The starting design was a nanobody modelled against the alkyl hydroperoxide reductase AhpD from Paenibacillus.

Target sequence: MKLRLNYRTASLQVFQAMTNLQKASSDSSLDIVLQELIKIRVSQINGCAFCLDMHAKDLMKHGDYGNHIVLLNAWREAPIYTEEQRAALALAEAVTLISEQGVPEDVYAEARKHFDEKEFMELILAINTINSWNRIAISTGMFPGCFS

Starting nanobody: QVQLQESGGGLVQPGGSLRLSCAASGFPVLLYIMGWFRQAPGKEREFVAASMALIGSTNYADSVKGRFTISTDNAKNTVYLQMNSLNSGDTAVYYCAAEDPARRVPTDPAFYDYWGQGTQVTVSS

Backbone model:
Amino acid sequence: MKLRLNYRTASLQVFQAMTNLQKASSDSSLDIVLQELIKIRVSQINGCAFCLDMHAKDLMKHGDYGNHIVLLNAWREAPIYTEEQRAALALAEAVTLISEQGVPEDVYAEARKHFDEKEFMELILAINTINSWNRIAISTGMFPGCFS
Amino acid sequence: QVQLQESGGGLVQPGGSLRLSCAASGFPVLLYIMGWFRQAPGKEREFVAASMALIGSTNYADSVKGRFTISTDNAKNTVYLQMNSLNSGDTAVYYCAAEDPARRVPTDPAFYDYWGQGTQVTVSS
Repeated sequence: MKLRLNYRTASLQVFQAMTNLQKASSDSSLDIVLQELIKIRVSQINGCAFCLDMHAKDLMKHGDYGNHIVLLNAWREAPIYTEEQRAALALAEAVTLISEQGVPEDVYAEARKHFDEKEFMELILAINTINSWNRIAISTGMFPGCFS
Repeated sequence: QVQLQESGGGLVQPGGSLRLSCAASGFPVLLYIMGWFRQAPGKEREFVAASMALIGSTNYADSVKGRFTISTDNAKNTVYLQMNSLNSGDTAVYYCAAEDPARRVPTDPAFYDYWGQGTQVTVSS
């Protein structure tokens, strides 16, 4: 496979902006396992292999999460996820596919049972940030190992 | 070939100073989070300092704040750790490491992709 465009060197301004966005997202109070689950699920929806490879490996560094990863695309049918995780995953899907139905009230309400106003905005930022990375990765032809 | 090579370690008296260098090849340090970690005998590897030069971001462990300074020279593709006011608790092997900024977990060694071989710092009276 061949990289279409190296975004890191094509525009340092774009790379700097994305790095600052990631810093803001990473300065979150949200649980790190929850953040990786969101990143993986959003990357599954968008079809970003580079991001899937990175974040699946990162989640595995936090413990034996192989089943969480395998079942994630069917999370509604899998009891392994906590209610907090399920609420965040529903929100992540709605925000990623926002042009389809926005964020339905039941999805918002369920998220607000587990996340206060500040944490909810941290979730939105996390979801936006991984979507932004997915868009860059897919648009520029990134694949696992393309920078190695 | 990605390589990180630390240098500048050695023996120093309490209260003294030492400057560690980490020369990188195979990738530009400007585009990565560069970190310093240390490991004393019988202890786990612990975070010391990290920087992302492109955005001017730095992080320091509480135990070294005000005494240690991380910096980069992008033209030489090198990262430095200036260590001042050294004490016996700073004795350790110091490791240079690099992390993809898309992760941005600068304090957790598990998320660093590349590691140097380490350089010994010994603080003794």

Residues are numbered sequentially along each chain, not by an antibody scheme. Every structure and outcome here reflects how a prediction model saw the interface, and none was measured at the bench.

The nanobody sat on a largely helical surface. Its CDR1 residue L31 rested on target F15, while CDR2 residues M52, L54, I55 and S57 followed the helix from F15 to K23. In CDR3, D100 and R103 formed salt bridges with target R8 and D58, P101 touched F15, and A102 lay against M54 and W133. Binder R104 ran alongside target Q22, K23 and S26, and A110 and F111 reached the region around K61 and H62.

Each variant was compared with the parent sequence, meaning the best design up to that point.

## Variant 1: S57G

The S57G swap in CDR2 was expected to reduce affinity. Serine had rested against target K23, and with glycine the model found no reliable pose. Removing the side chain and loosening the backbone may both have mattered, but there were no dependable contacts to check this against.

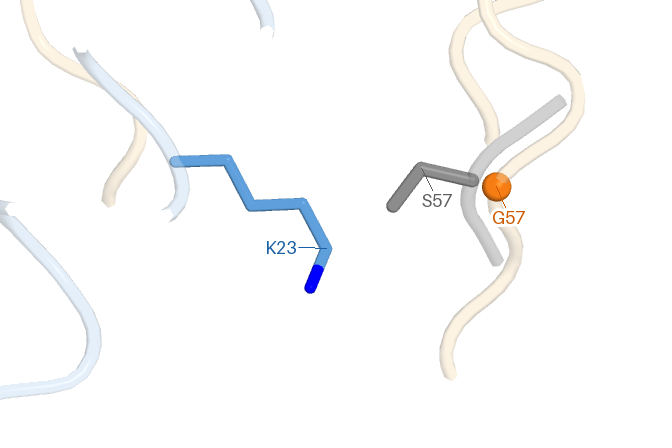
S57G beside target K23, with the old side chain in gray, the new one in orange and target residues in blue. Only one of the repeated predictions is pictured each time, with dashes for its possible hydrogen bonds; the text follows the consensus of the predictions, so the two can differ.

## Variant 2: L31N and R103D

Together, L31N and R103D came out behind in the prediction. N31 still touched target F15, though a polar amide is a less natural partner for that ring than leucine. D103 gave up arginine's salt bridge to target D58 and backbone hydrogen bond to S26, instead pairing with K39 and hydrogen bonding to Q22. Binder M52 also lost target T19, and A102 lost W133. The new salt bridge apparently did not cover the losses, though neither swap could be blamed individually.

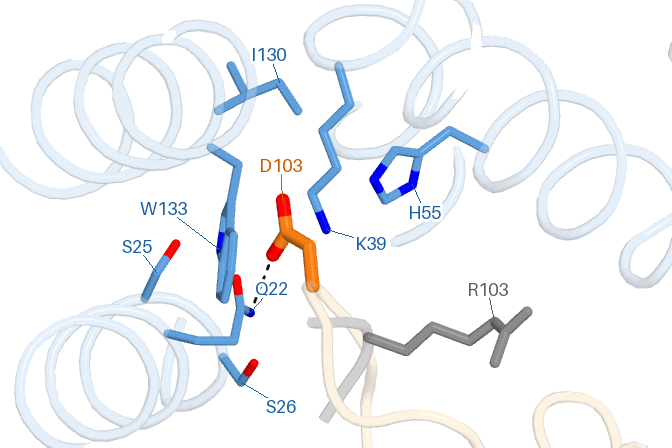
R103D with target Q22, S25, S26, K39, H55, I130 and W133.

## Variant 3: I55V and S57T

Predicted affinity was about the same with I55V and S57T. Isoleucine had covered target Q16, T19 and N20, whereas the shorter valine only grazed T19, and T57 had no consistent partner. Binder R104 gained a hydrogen bond to the backbone of T19, which may have offset the thinner CDR2 contact. The parent sequence was kept.

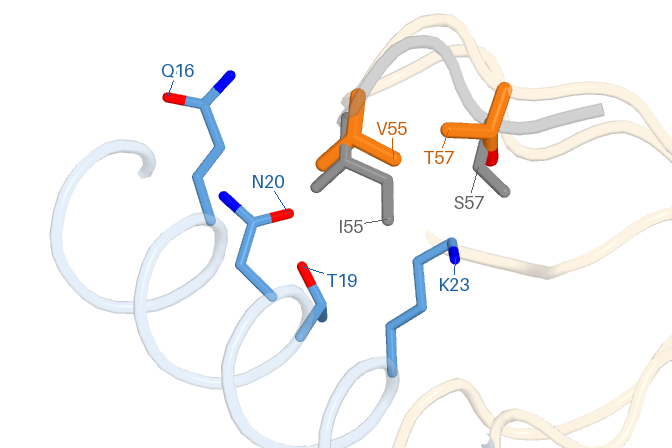
I55V and S57T with target Q16, T19, N20 and K23.

## Variant 4: S57D

On its own, S57D was predicted to boost binding. Aspartate kept serine's contact with target K23 and added a salt bridge to it. Placing a negative charge beside a lysine that was already within reach was the likely source of the gain. This variant became the parent sequence.

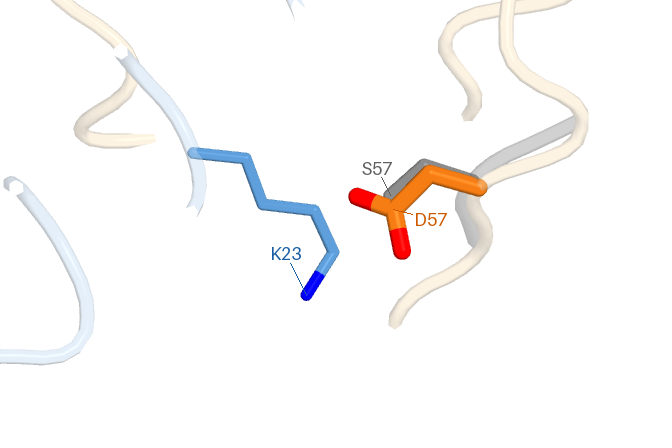
S57D next to target K23.

## Variant 5: D57E

Lengthening that side chain with D57E was expected to hurt. Glutamate still touched target K23, but the salt bridge was gone. Since the charge was identical, the extra methylene probably put the carboxylate in a poorer position. D57 stayed.

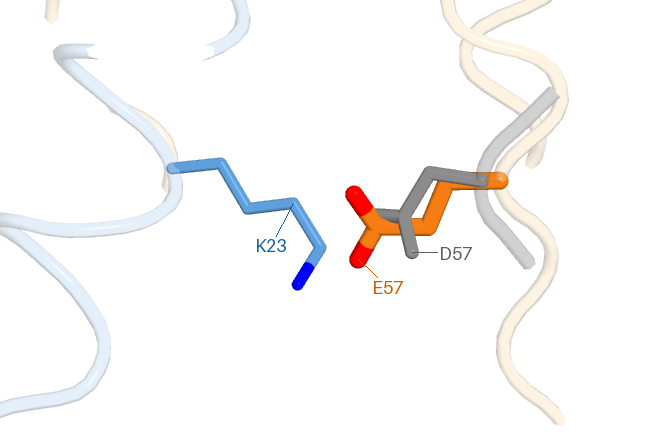
D57E next to target K23.

## Variant 6: D100L

With D100L in CDR3, predicted affinity was far lower. Aspartate had formed a salt bridge with target R8, and the leucine variant could not be placed with confidence. Leucine is similar in size but offers arginine no charge to pair with, which suggested that this bridge helped anchor the loop.

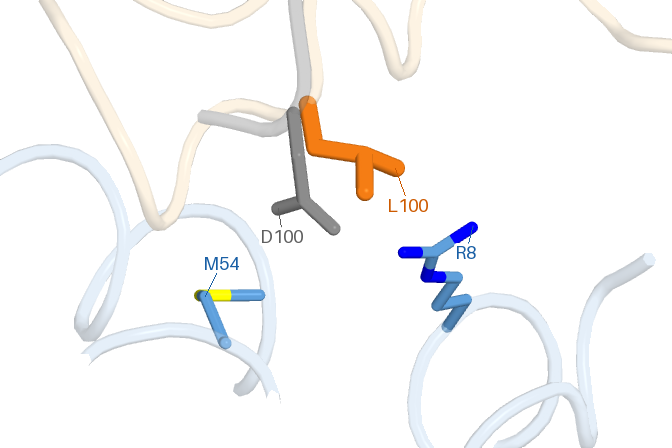
D100L with target R8 and M54.

## Variant 7: Y32F and A102T

The combination of Y32F and A102T was predicted to diminish binding. Binder position 32 only brushed target R8 with either ring, and T102 touched M54 and W133 just as alanine had. The contacts therefore did not explain the result. A branched, polar threonine might have suited those hydrophobic neighbours poorly, or the tyrosine hydroxyl might have been missed.

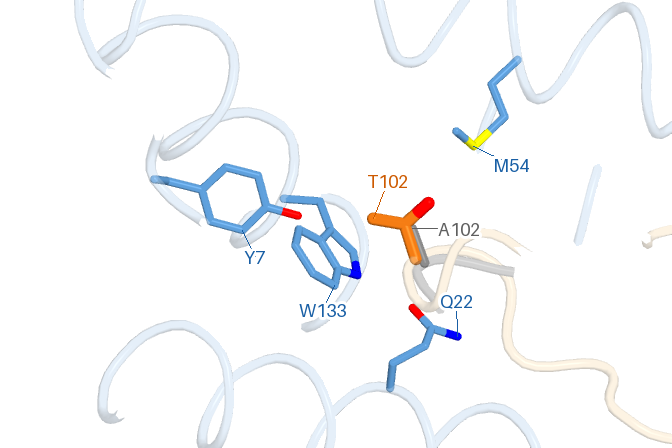
A102T with target Y7, Q22, M54 and W133.

## Variant 8: A110R

A110R left the predicted affinity essentially unchanged. Alanine had hydrogen bonded to target K61 through its backbone, and arginine kept that bond while adding another to the backbone of K61. Bringing a positive charge near a lysine may have cancelled any benefit. The swap was not carried forward.

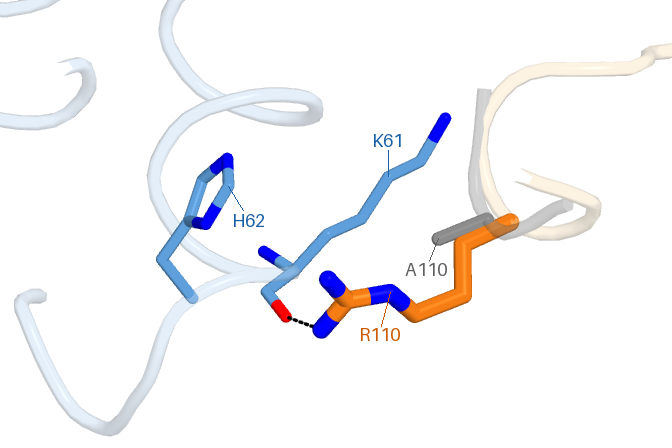
A110R with target K61 and H62.

## Variant 9: R104F

The R104F swap was expected to enhance affinity by a large margin. Phenylalanine preserved arginine's contacts with target Q22 and K23 and its backbone hydrogen bond to S26, and it also reached T19. A neutral ring plausibly lay better against this helix than a positive side chain next to K23.

The change spread along CDR3. Binder D108 gained a hydrogen bond to target H62, F111 picked up I32, and R103 no longer sat close to the like charge of K61. The parent sequence now carried D57 and F104.

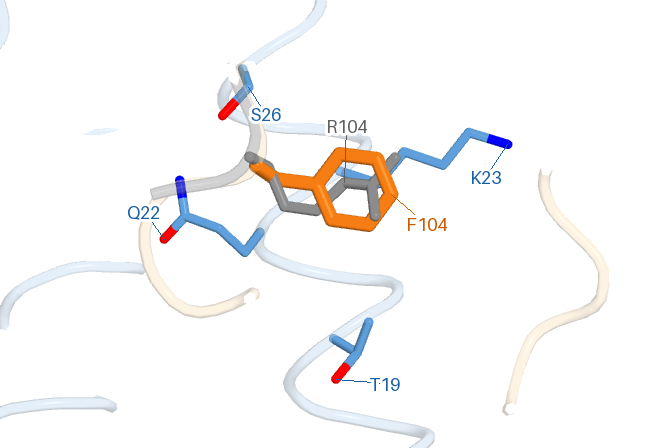
R104F with target T19, Q22, K23 and S26.

## Variant 10: D100W and D108T

Predicted affinity was lower for D100W with D108T. Tryptophan hydrogen bonded to target Y7 and lay against Y7, R8 and F15, but the R8 salt bridge and the M54 contact disappeared. T108 lost the hydrogen bond to target H62, and binder R103 was again near K61. As with D100L, hydrophobic bulk seemed a poor trade for the charge pair, although the second swap may have contributed.

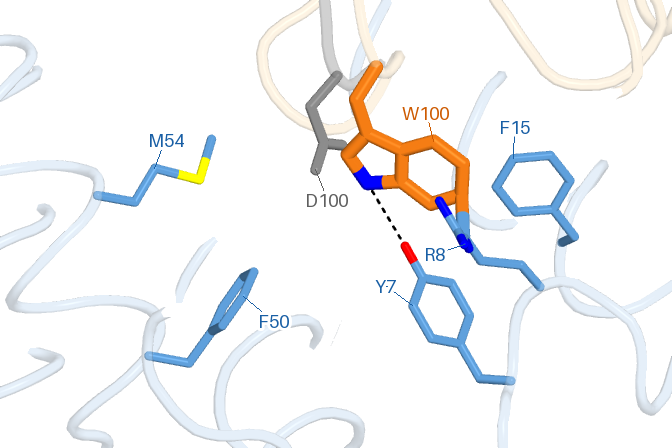
D100W with target Y7, R8, F15, F50 and M54.

## Variant 11: L54I and R103S

Pairing L54I with R103S came out far behind in the prediction. I54 kept leucine's contacts with target F15 and Q16 and extended to L12 and T19. S103 could hydrogen bond to target D58, but lost the salt bridge, the M54 contact and the backbone bond to S26. Elsewhere, binder D113 gained a salt bridge to target K61, while M52, D57 and D108 each lost contact. Removing R103 looked the likelier cause, though it was never tested alone.

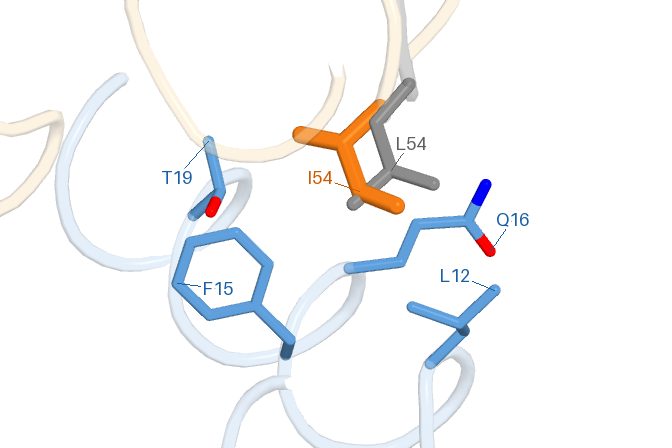
L54I with target L12, F15, Q16 and T19.

## Variant 12: L31F and A102M

L31F together with A102M was expected to help. Leucine had touched target R8 and F15, and phenylalanine spread further to T9 and L12. M102 retained target M54 and W133 and reached F50, as a long, flexible, nonpolar side chain might among aromatic rings. Both swaps appeared to fill hydrophobic space, so the credit could not be divided. Both entered the parent sequence.

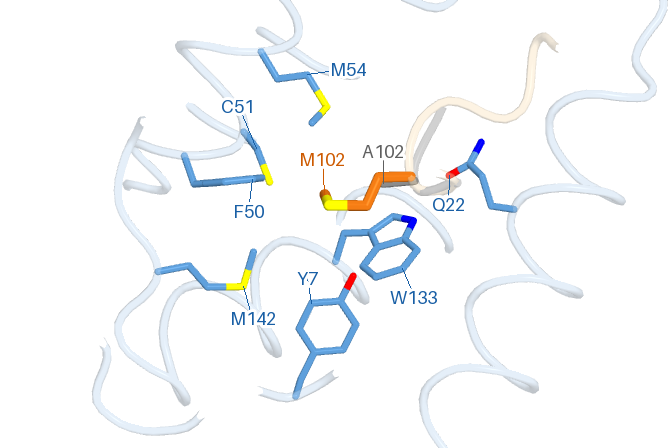
A102M with target Y7, Q22, F50, C51, M54, W133 and M142.

## Variant 13: M52T and Y112F

M52T and Y112F came out level with the parent sequence in the prediction. Methionine had rested on target T19, which threonine hardly reached, and F112 lost tyrosine's faint contact with K61. Both contacts seemed peripheral, and neither swap was kept.

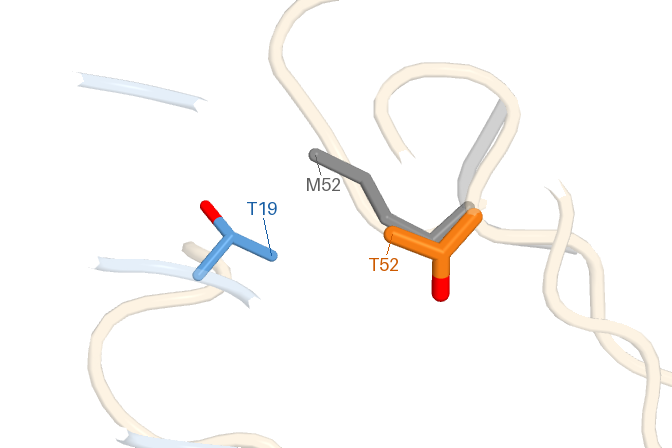
M52T near target T19.

## Variant 14: Y32R and Y114R

Introducing Y32R and Y114R was expected to reduce affinity. In this parent sequence, Y32 hydrogen bonded to target R8, and arginine replaced that bond with a nearby like charge. Binder position 114 only skimmed target S148 before and after. Repulsion at R8 was the more plausible explanation, although the swaps were not separated.

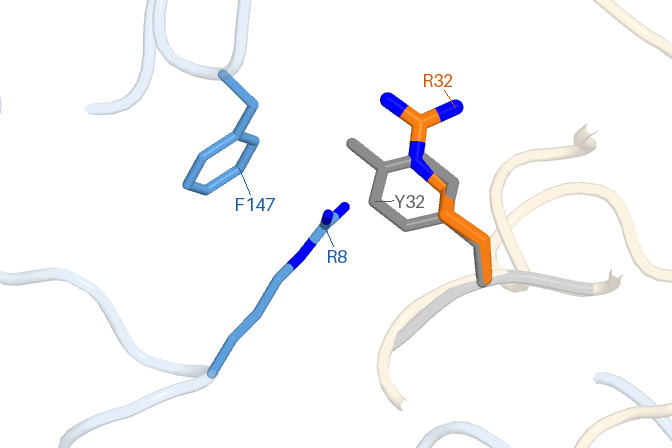
Y32R with target R8 and F147.

## Variant 15: A110T

A110T made no clear difference to predicted binding. The backbone hydrogen bond to target K61 survived, as it had with arginine, consistent with a contact that depends little on the side chain. Binder D108 lost its bond to target H62 without evident cost. Alanine was retained.

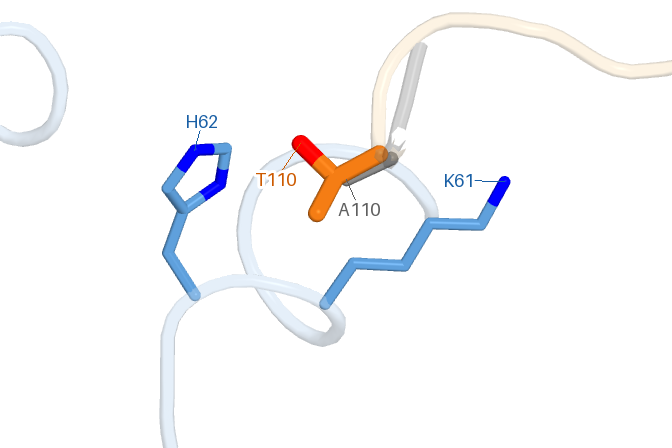
A110T with target K61 and H62.

## Variant 16: Y114W

With Y114W, predicted affinity held steady. Like tyrosine, tryptophan made only glancing contact with target S148, so the larger ring presumably had little surface to use. The parent sequence remained as it was.

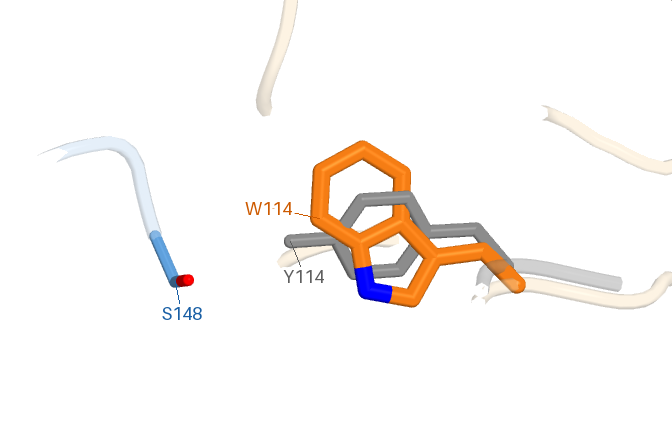
Y114W near target S148.

## The final design and the target's preferences

The best design overall was variant 12, carrying L31F, S57D, A102M and R104F. It came out far ahead of the start in the prediction, with a confidently modelled interface.

Final nanobody: QVQLQESGGGLVQPGGSLRLSCAASGFPVLFYIMGWFRQAPGKEREFVAASMALIGDTNYADSVKGRFTISTDNAKNTVYLQMNSLNSGDTAVYYCAAEDPMRFVPTDPAFYDYWGQGTQVTVSS

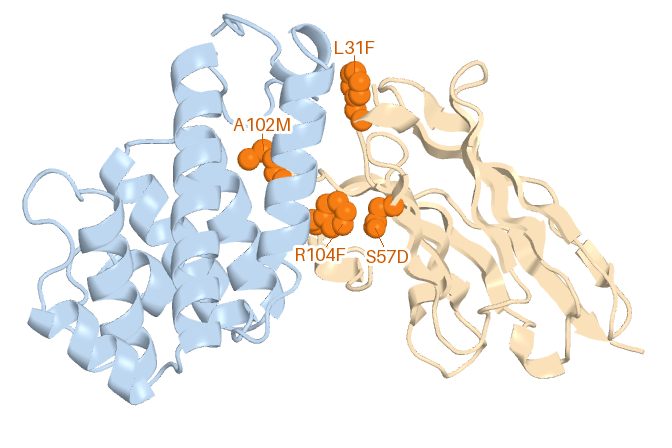
The whole final complex, with the target in pale blue, the binder in pale orange and the side chains that differ from the start as orange spheres.

The predictions favored matched charges at specific sites: binder D100 facing target R8, a short aspartate at 57 facing K23, and, on evidence from paired swaps only, R103 facing D58. They also favored generous nonpolar side chains. The clearest case was F104 along target T19, Q22 and K23. F31 near L12 and F15, and M102 against F50, M54 and W133, were supported as a pair. Binder L54 and F111 contributed further contacts, and Y32 supplied a hydrogen bond to R8, while positions 52, 55, 110, 112 and 114 tolerated at least some change.

The models argued against hydrophobic replacements for D100, glycine or glutamate at 57, and probably against removing R103 or putting positive charge beside target R8 or K23. Additional contacts were not expected to help reliably when they came at the cost of an existing salt bridge.